# A nanobody against a Peribacillus helix-turn-helix protein

The target, an HTH domain-containing protein from Peribacillus, or possibly one domain of it: MGLLVIGIPSTDANERVSAITQALNNEFGIPVETISLFSNLESEDIKKFMKENDSLSIEKRYKLAVTVLFLHYICK

The starting nanobody: QVQLQESGGGLVQAGESLRLSCAASGGDYISRDGGWFRQAPGKEREFVASIIDNHIQKYAMDFVKGRFTISRDNSKNTLYLQMNSLKPEDTAVYYCAASRPWVSQTNERGNMYWGQGTQVTVSS

In silico complex, binder last:
Amino acid sequence: MGLLVIGIPSTDANERVSAITQALNNEFGIPVETISLFSNLESEDIKKFMKENDSLSIEKRYKLAVTVLFLHYICK
Amino acid sequence: QVQLQESGGGLVQAGESLRLSCAASGGDYISRDGGWFRQAPGKEREFVASIIDNHIQKYAMDFVKGRFTISRDNSKNTLYLQMNSLKPEDTAVYYCAASRPWVSQTNERGNMYWGQGTQVTVSS
Repeated sequence: MGLLVIGIPSTDANERVSAITQALNNEFGIPVETISLFSNLESEDIKKFMKENDSLSIEKRYKLAVTVLFLHYICK
Repeated sequence: QVQLQESGGGLVQAGESLRLSCAASGGDYISRDGGWFRQAPGKEREFVASIIDNHIQKYAMDFVKGRFTISRDNSKNTLYLQMNSLKPEDTAVYYCAASRPWVSQTNERGNMYWGQGTQVTVSS
């Protein structure tokens, strides 16, 4: 038997959410505190996630993703 | 169900001022934190300003700082955008947006609410 490759959460999805979050801040001028307001997450959790893409719980990551995907959609 | 309604838009000449209002009504709305976005004809929607934790004001960096002021009236559930020294480039539909704190809701999770927009037209 070789290694069982379990369903590891996709790092590409986390990196994409982080990249979109950073784009909203850097390219679209939306402060992290404003993303915090609309996602109902602490600003420090968002900042940490942008540095360590696996630092948010699944529930918090979902809240962030929904928020930043929507904001990016309306701003792009 | 929370509803947001913008008002105060209109046609003005360059250099004049307008004050936009965003009134929240209905539902279990209890937060006055929110923000303003705008969308000019043929352009993407862009962030303008937000107010956070009752008093922390944030602005888009380059085009609004110093000319626009976001504020709110605690007694009226109303968010304001004071726009001074208006320029033709400020012509857009202005939208307010609000969020409810997740832990404050009795029946709903955190969510973004949007108004229908108010037109601001600045002639040269």

The site is largely helical. The target's Leu37, Phe38, Phe70, Leu71 and Ile74 offer a hydrophobic surface, bordered by polar Thr34, Asn40 and Lys63. The nanobody meets it with both framework residues and its variable loops, the CDRs. Numbering is sequential along each chain and follows no antibody scheme.

Nothing here is measured in a laboratory: all structures and outcomes are computational predictions. Each trial alters the template, the best design so far, and substitutions are discarded unless stated otherwise.

## The loops around the target's Thr34, Leu37 and Phe38

Trial 1 changes aspartate 33 to methionine and proline 101 to leucine. The aspartate rests against target Leu37, and the proline grazes target Asn40. The probable effect on binding is a large impairment. No reliable complex emerges, so the cause is uncertain, although losing proline may loosen CDR3.

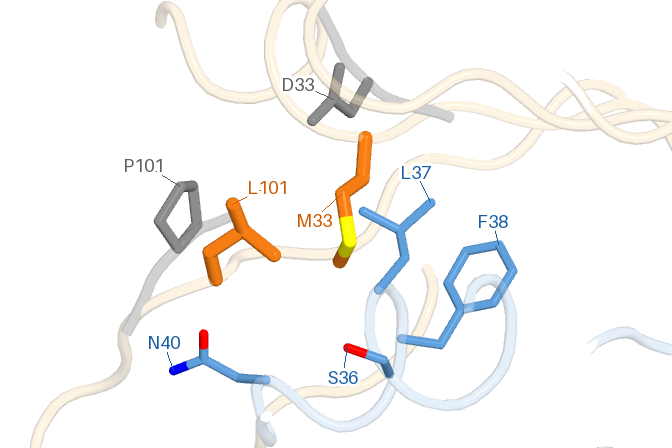
Aspartate 33 to methionine and proline 101 to leucine, overlaid on the template pose near target Leu37 and Asn40, with old side chains gray, new ones orange and target residues blue. Each close-up shows one of several predicted models, with close polar atoms joined by dashes; some don't hold up in repeat predictions, and the text doesn't count them.

Trial 2 changes serine 50 and tyrosine 59 to arginine. The serine hydrogen-bonds to target Thr34, while the tyrosine has no consistent partner. Compared with the template, the pair produces much looser predicted binding. The variant cannot be placed dependably; arginine may be too long for the serine's close contact.

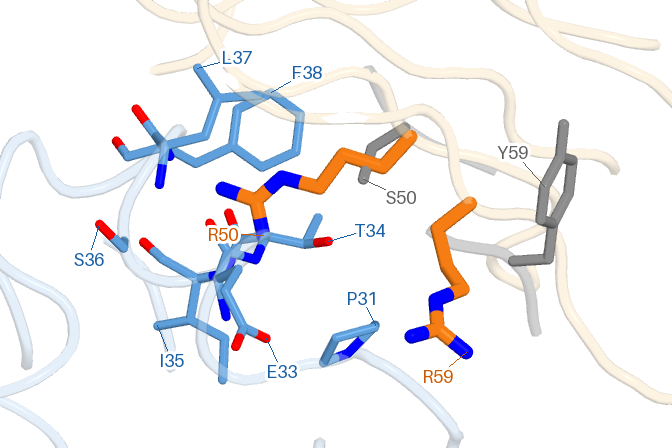
Serine 50 and tyrosine 59 to arginine, overlaid near target Pro31, Glu33 and Thr34.

Trial 3 changes lysine 58, which makes no stable contact, to glutamate, and methionine 112, which touches target Phe38 and Phe70, to valine. Owing to these substitutions, the modelled complex weakens greatly. Its geometry becomes uncertain. Valine may fall short of the aromatic rings, but the charge reversal could also contribute.

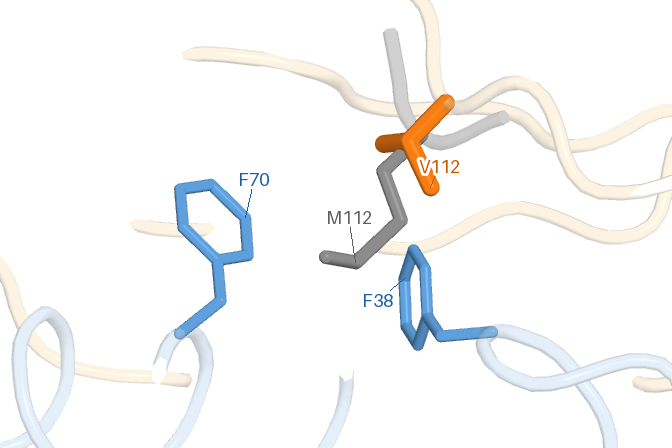
Methionine 112 to valine beside target Phe38 and Phe70.

## The CDR3 and CDR2 edges

Trial 4 changes arginine 109, which has no lasting target contact, to asparagine. The probable effect is a large improvement. Asn109 lies against target Phe70, and binder Ser99 gains a hydrogen bond to target Asn40, while binder Trp102 loses contact with that residue. A shorter, neutral side chain may let CDR3 settle closer to the hydrophobic surface. This variant becomes the template.

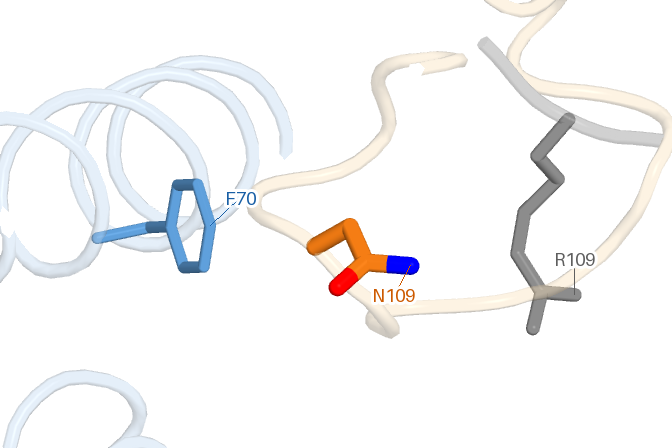
Arginine 109 to asparagine beside target Phe70, with the old binder laid onto the new pose.

Trial 5 changes glycine 35 to serine and tyrosine 59 to tryptophan. The glycine brushes target Phe38, and the tyrosine now lies against target Pro31 and Glu33. The pair produces far looser computed binding than the template. With no trustworthy structure, crowding at either position is only a possibility.

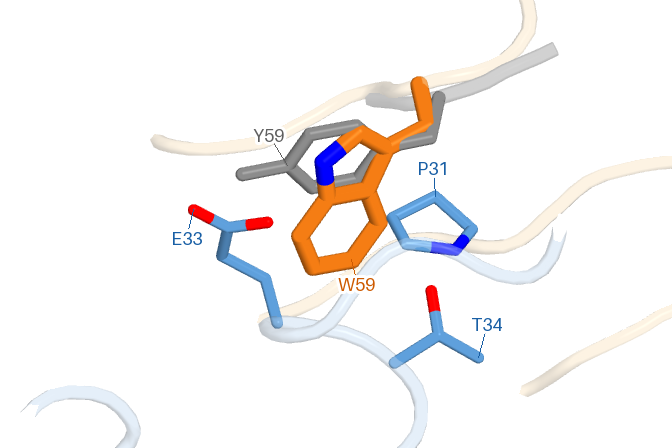
Tyrosine 59 to tryptophan, overlaid near target Pro31, Glu33 and Thr34.

Trial 6 changes serine 104, which has no regular partner, to asparagine, and asparagine 107, which touches target Val66, to lysine. Owing to the pair, the predicted complex strengthens. Asn104 also lacks a regular partner, Lys107 meets target Tyr62, and binder Met112 loses contact with target Phe70. Lysine's long hydrocarbon stem may suit the aromatic ring, though neither substitution is tested alone. Both join the template.

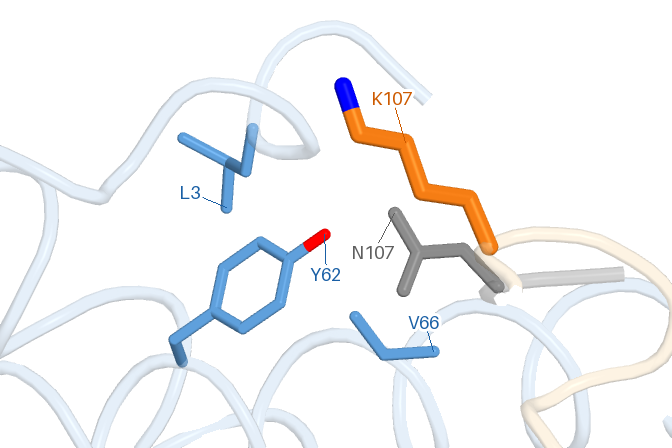
Asparagine 107 to lysine near target Tyr62 and Val66.

## CDR3 and the target's Phe38 to Asn40

Trial 7 changes tryptophan 102 to phenylalanine and asparagine 111 to tryptophan. In this template, Trp102 hydrogen-bonds to the target's Asn40 and Ser39 backbone, and nestles against Asn40, Tyr62, Lys63 and Val66. Binder Asn111 skims target Phe38, Asn40 and Val66. The likely result is a severe impairment. No credible arrangement is found, and either lost hydrogen bonding or added bulk could be responsible.

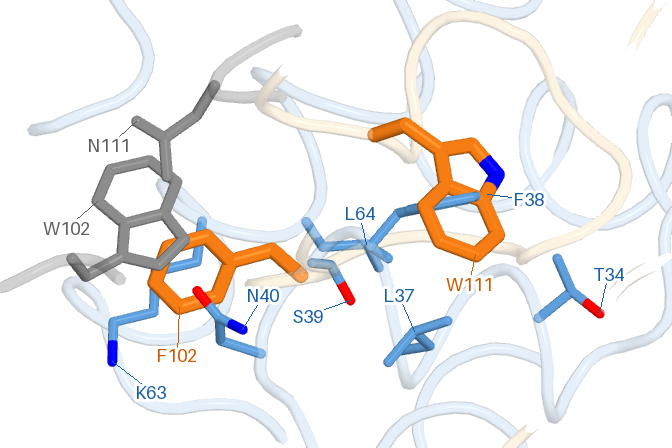
Tryptophan 102 to phenylalanine and asparagine 111 to tryptophan, overlaid near target Phe38, Ser39, Asn40 and Lys63.

Trial 8 changes tryptophan 102, with those same contacts, to phenylalanine alone. This produces much looser predicted binding than the template. Phe102 keeps only target Lys63. Binder Ser99 gains contact with target Phe38 but loses its bond to Asn40, while binder Lys107 and Trp114 part from target Tyr62 and Leu71, respectively. Phenylalanine lacks the indole's breadth and its NH donor, and both may help hold the loop in place.

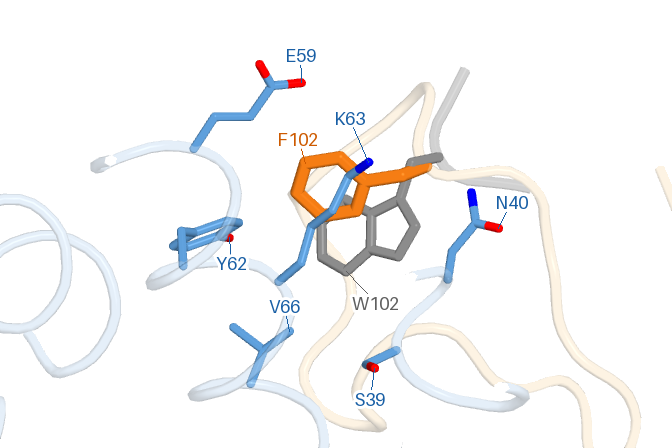
Tryptophan 102 to phenylalanine among target Ser39, Asn40, Tyr62, Lys63 and Val66.

Trial 9 changes alanine 97, which sits against target Phe38, to tyrosine. Owing to this substitution, the modelled complex weakens sharply. No firm binding mode remains. A space that fits a methyl group probably cannot take a ring.

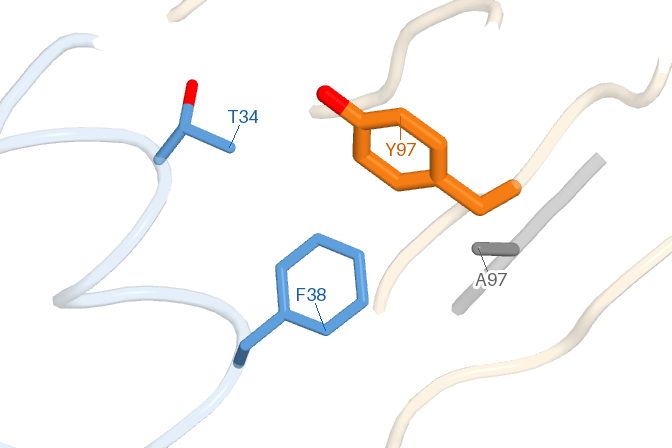
Alanine 97 to tyrosine near target Thr34 and Phe38.

## The loops facing the target's Leu37 and Tyr62 to Thr67

Trial 10 changes glycine 34, which grazes target Leu37 and Phe38, to asparagine, and returns lysine 107, which touches target Tyr62, to asparagine. The probable effect is a large impairment. The variant has no dependable placement. An earlier template accommodates Asn107, which casts suspicion on the glycine substitution without isolating it.

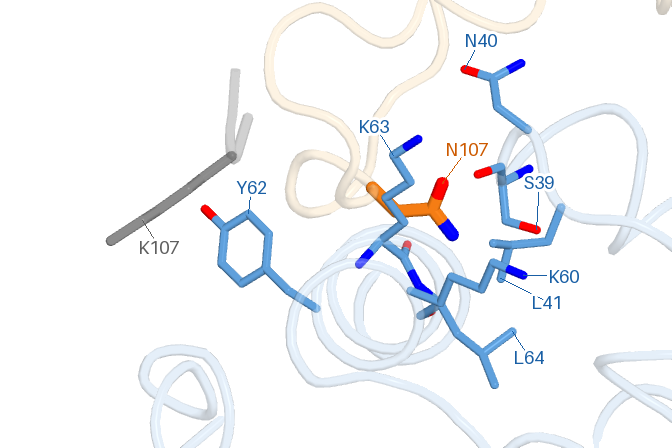
Lysine 107 to asparagine, overlaid near target Tyr62 and Lys63.

Trial 11 changes glycine 110, whose backbone hydrogen-bonds to target Thr67, to serine. Relative to the template, this produces far looser predicted binding. The new contacts cannot be resolved. Such a close backbone approach may leave no room for a side chain, or require a conformation that favors glycine.

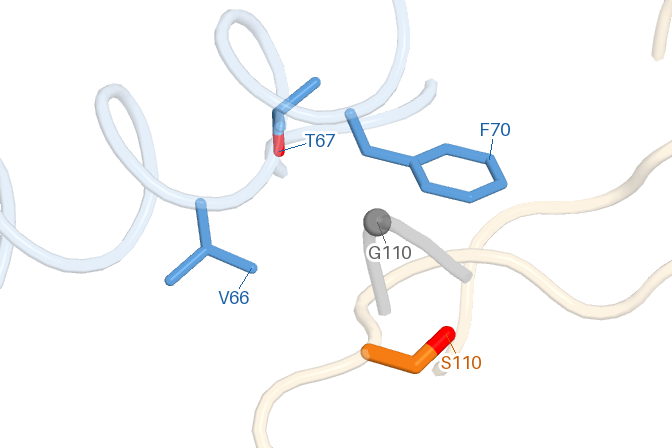
Glycine 110 to serine near target Val66, Thr67 and Phe70.

Trial 12 changes isoleucine 52 to threonine and alanine 98 to valine. The isoleucine contacts target Glu33 and Leu37, and the alanine lightly meets target Phe38. Owing to the pair, the computed complex weakens greatly. No clear structure results; threonine may cover Leu37 less well, or valine may crowd the base of CDR3.

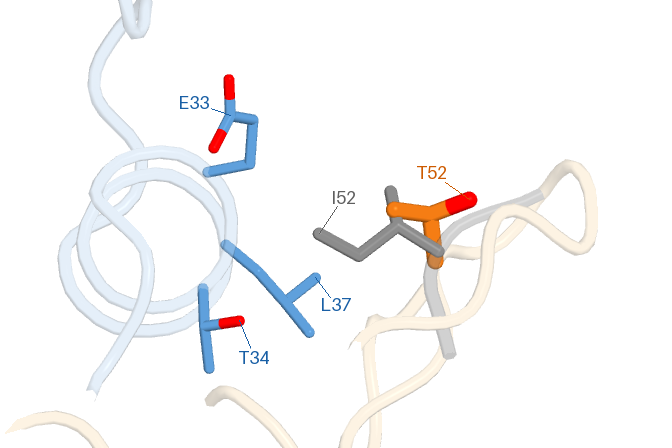
Isoleucine 52 to threonine, overlaid near target Glu33, Thr34 and Leu37.

Trial 13 changes serine 99 to methionine and tryptophan 102 to threonine. The serine hydrogen-bonds to the target's Leu37 backbone and Asn40, and the tryptophan bridges target Ser39 and Asn40 to Tyr62, Lys63 and Val66. The expected effect is a major impairment. The complex is poorly defined, plausibly because both the serine hydroxyl and the indole are gone.

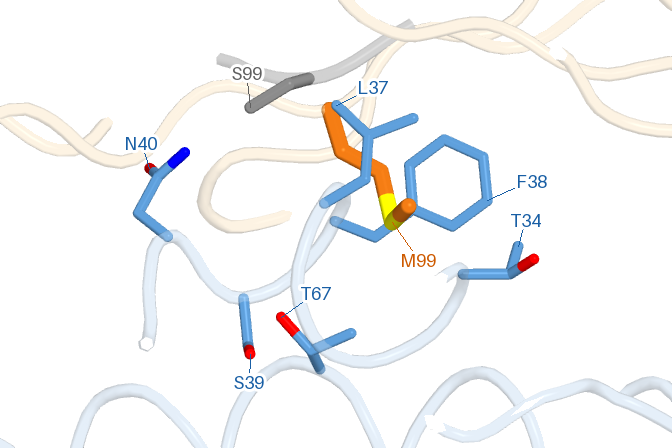
Serine 99 to methionine, overlaid near target Leu37, Phe38 and Asn40.

Trial 14 changes tryptophan 102, again making that bridge, to tyrosine. This produces much looser modelled binding than the template. Tyr102 touches only target Asn40, without either hydrogen bond, and binder Lys107 and Trp114 again lose target Tyr62 and Leu71. An aromatic ring with a donor is apparently insufficient: the indole's shape and the position of its NH seem to matter.

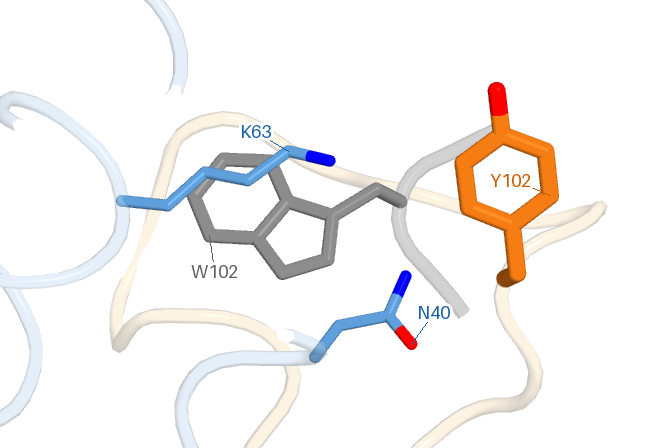
Tryptophan 102 to tyrosine near target Asn40 and Lys63, with the old binder laid onto the new pose.

Trial 15 changes glycine 110, the backbone partner of target Thr67, to aspartate. Owing to this substitution, the predicted complex weakens severely. No reliable geometry emerges. Since neutral serine also fares badly, the presence of a side chain is a likelier cause than charge.

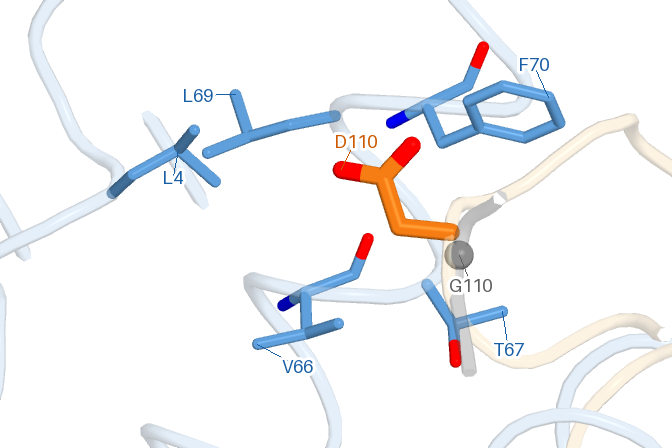
Glycine 110 to aspartate, overlaid near target Val66, Thr67 and Phe70.

Trial 16 changes threonine 106 to asparagine and asparagine 111 to tyrosine. Both original residues brush target Val66, and binder Asn111 also skims target Phe38 and Asn40. The probable effect is a large impairment. The binding mode is unresolved. A ring at 111 may crowd the interface, but it is never tested alone.

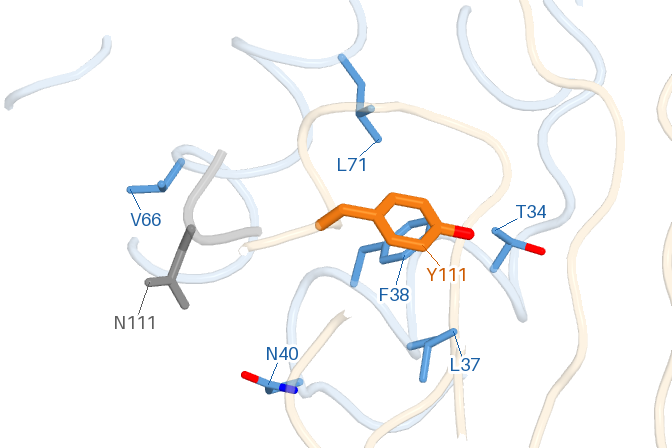
Asparagine 111 to tyrosine, overlaid near target Phe38, Asn40 and Val66.

Trial 17 changes tyrosine 29, which has no persistent contact, to serine, and glycine 34, beside target Leu37 and Phe38, to methionine. The pair produces far looser predicted binding than the template. No convincing complex forms. As in trial 10, a side chain at 34 may obstruct a close approach, though the accompanying substitution clouds the inference.

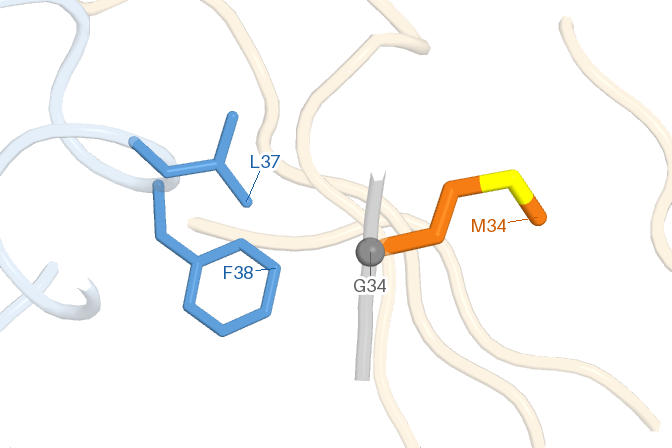
Glycine 34 to methionine, overlaid near target Leu37 and Phe38.

## The whole interface

The best design comes from trial 6 and combines arginine 109 to asparagine, serine 104 to asparagine and asparagine 107 to lysine. It is predicted to bind far better than the start, with a confidently modelled interface.

Its sequence: QVQLQESGGGLVQAGESLRLSCAASGGDYISRDGGWFRQAPGKEREFVASIIDNHIQKYAMDFVKGRFTISRDNSKNTLYLQMNSLKPEDTAVYYCAASRPWVNQTKENGNMYWGQGTQVTVSS

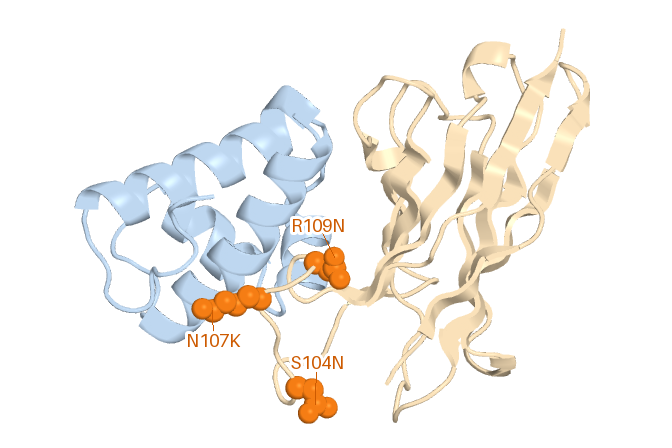
The final complex, with the target pale blue, the binder pale orange and side chains that differ from the start as orange spheres.

The predictions favor a binder that covers the target's Phe38, Phe70, Leu71 and Ile74 with hydrophobic side chains, here Phe37, Ala97, Met112 and Trp114. Binder Phe47, Ile52 and Tyr59 extend the contact across target Ile30 to Leu37. Hydrogen bonds appear to set the alignment: small hydroxyl side chains at binder 50 and 99 engage target Thr34, Leu37 and Asn40, and the backbone of binder Arg45 pairs with that of target Ile74.

In CDR3, single substitutions support tryptophan at 102, glycine at 110, a small residue at 97 and asparagine over arginine at 109. Paired substitutions more tentatively favor Lys107 with Asn104, and glycines at 34 and 35 in CDR1. On this evidence, the changes to avoid are shrinking the indole at 102 and adding bulk where the binder lies closest to the target's Phe38 and Thr67.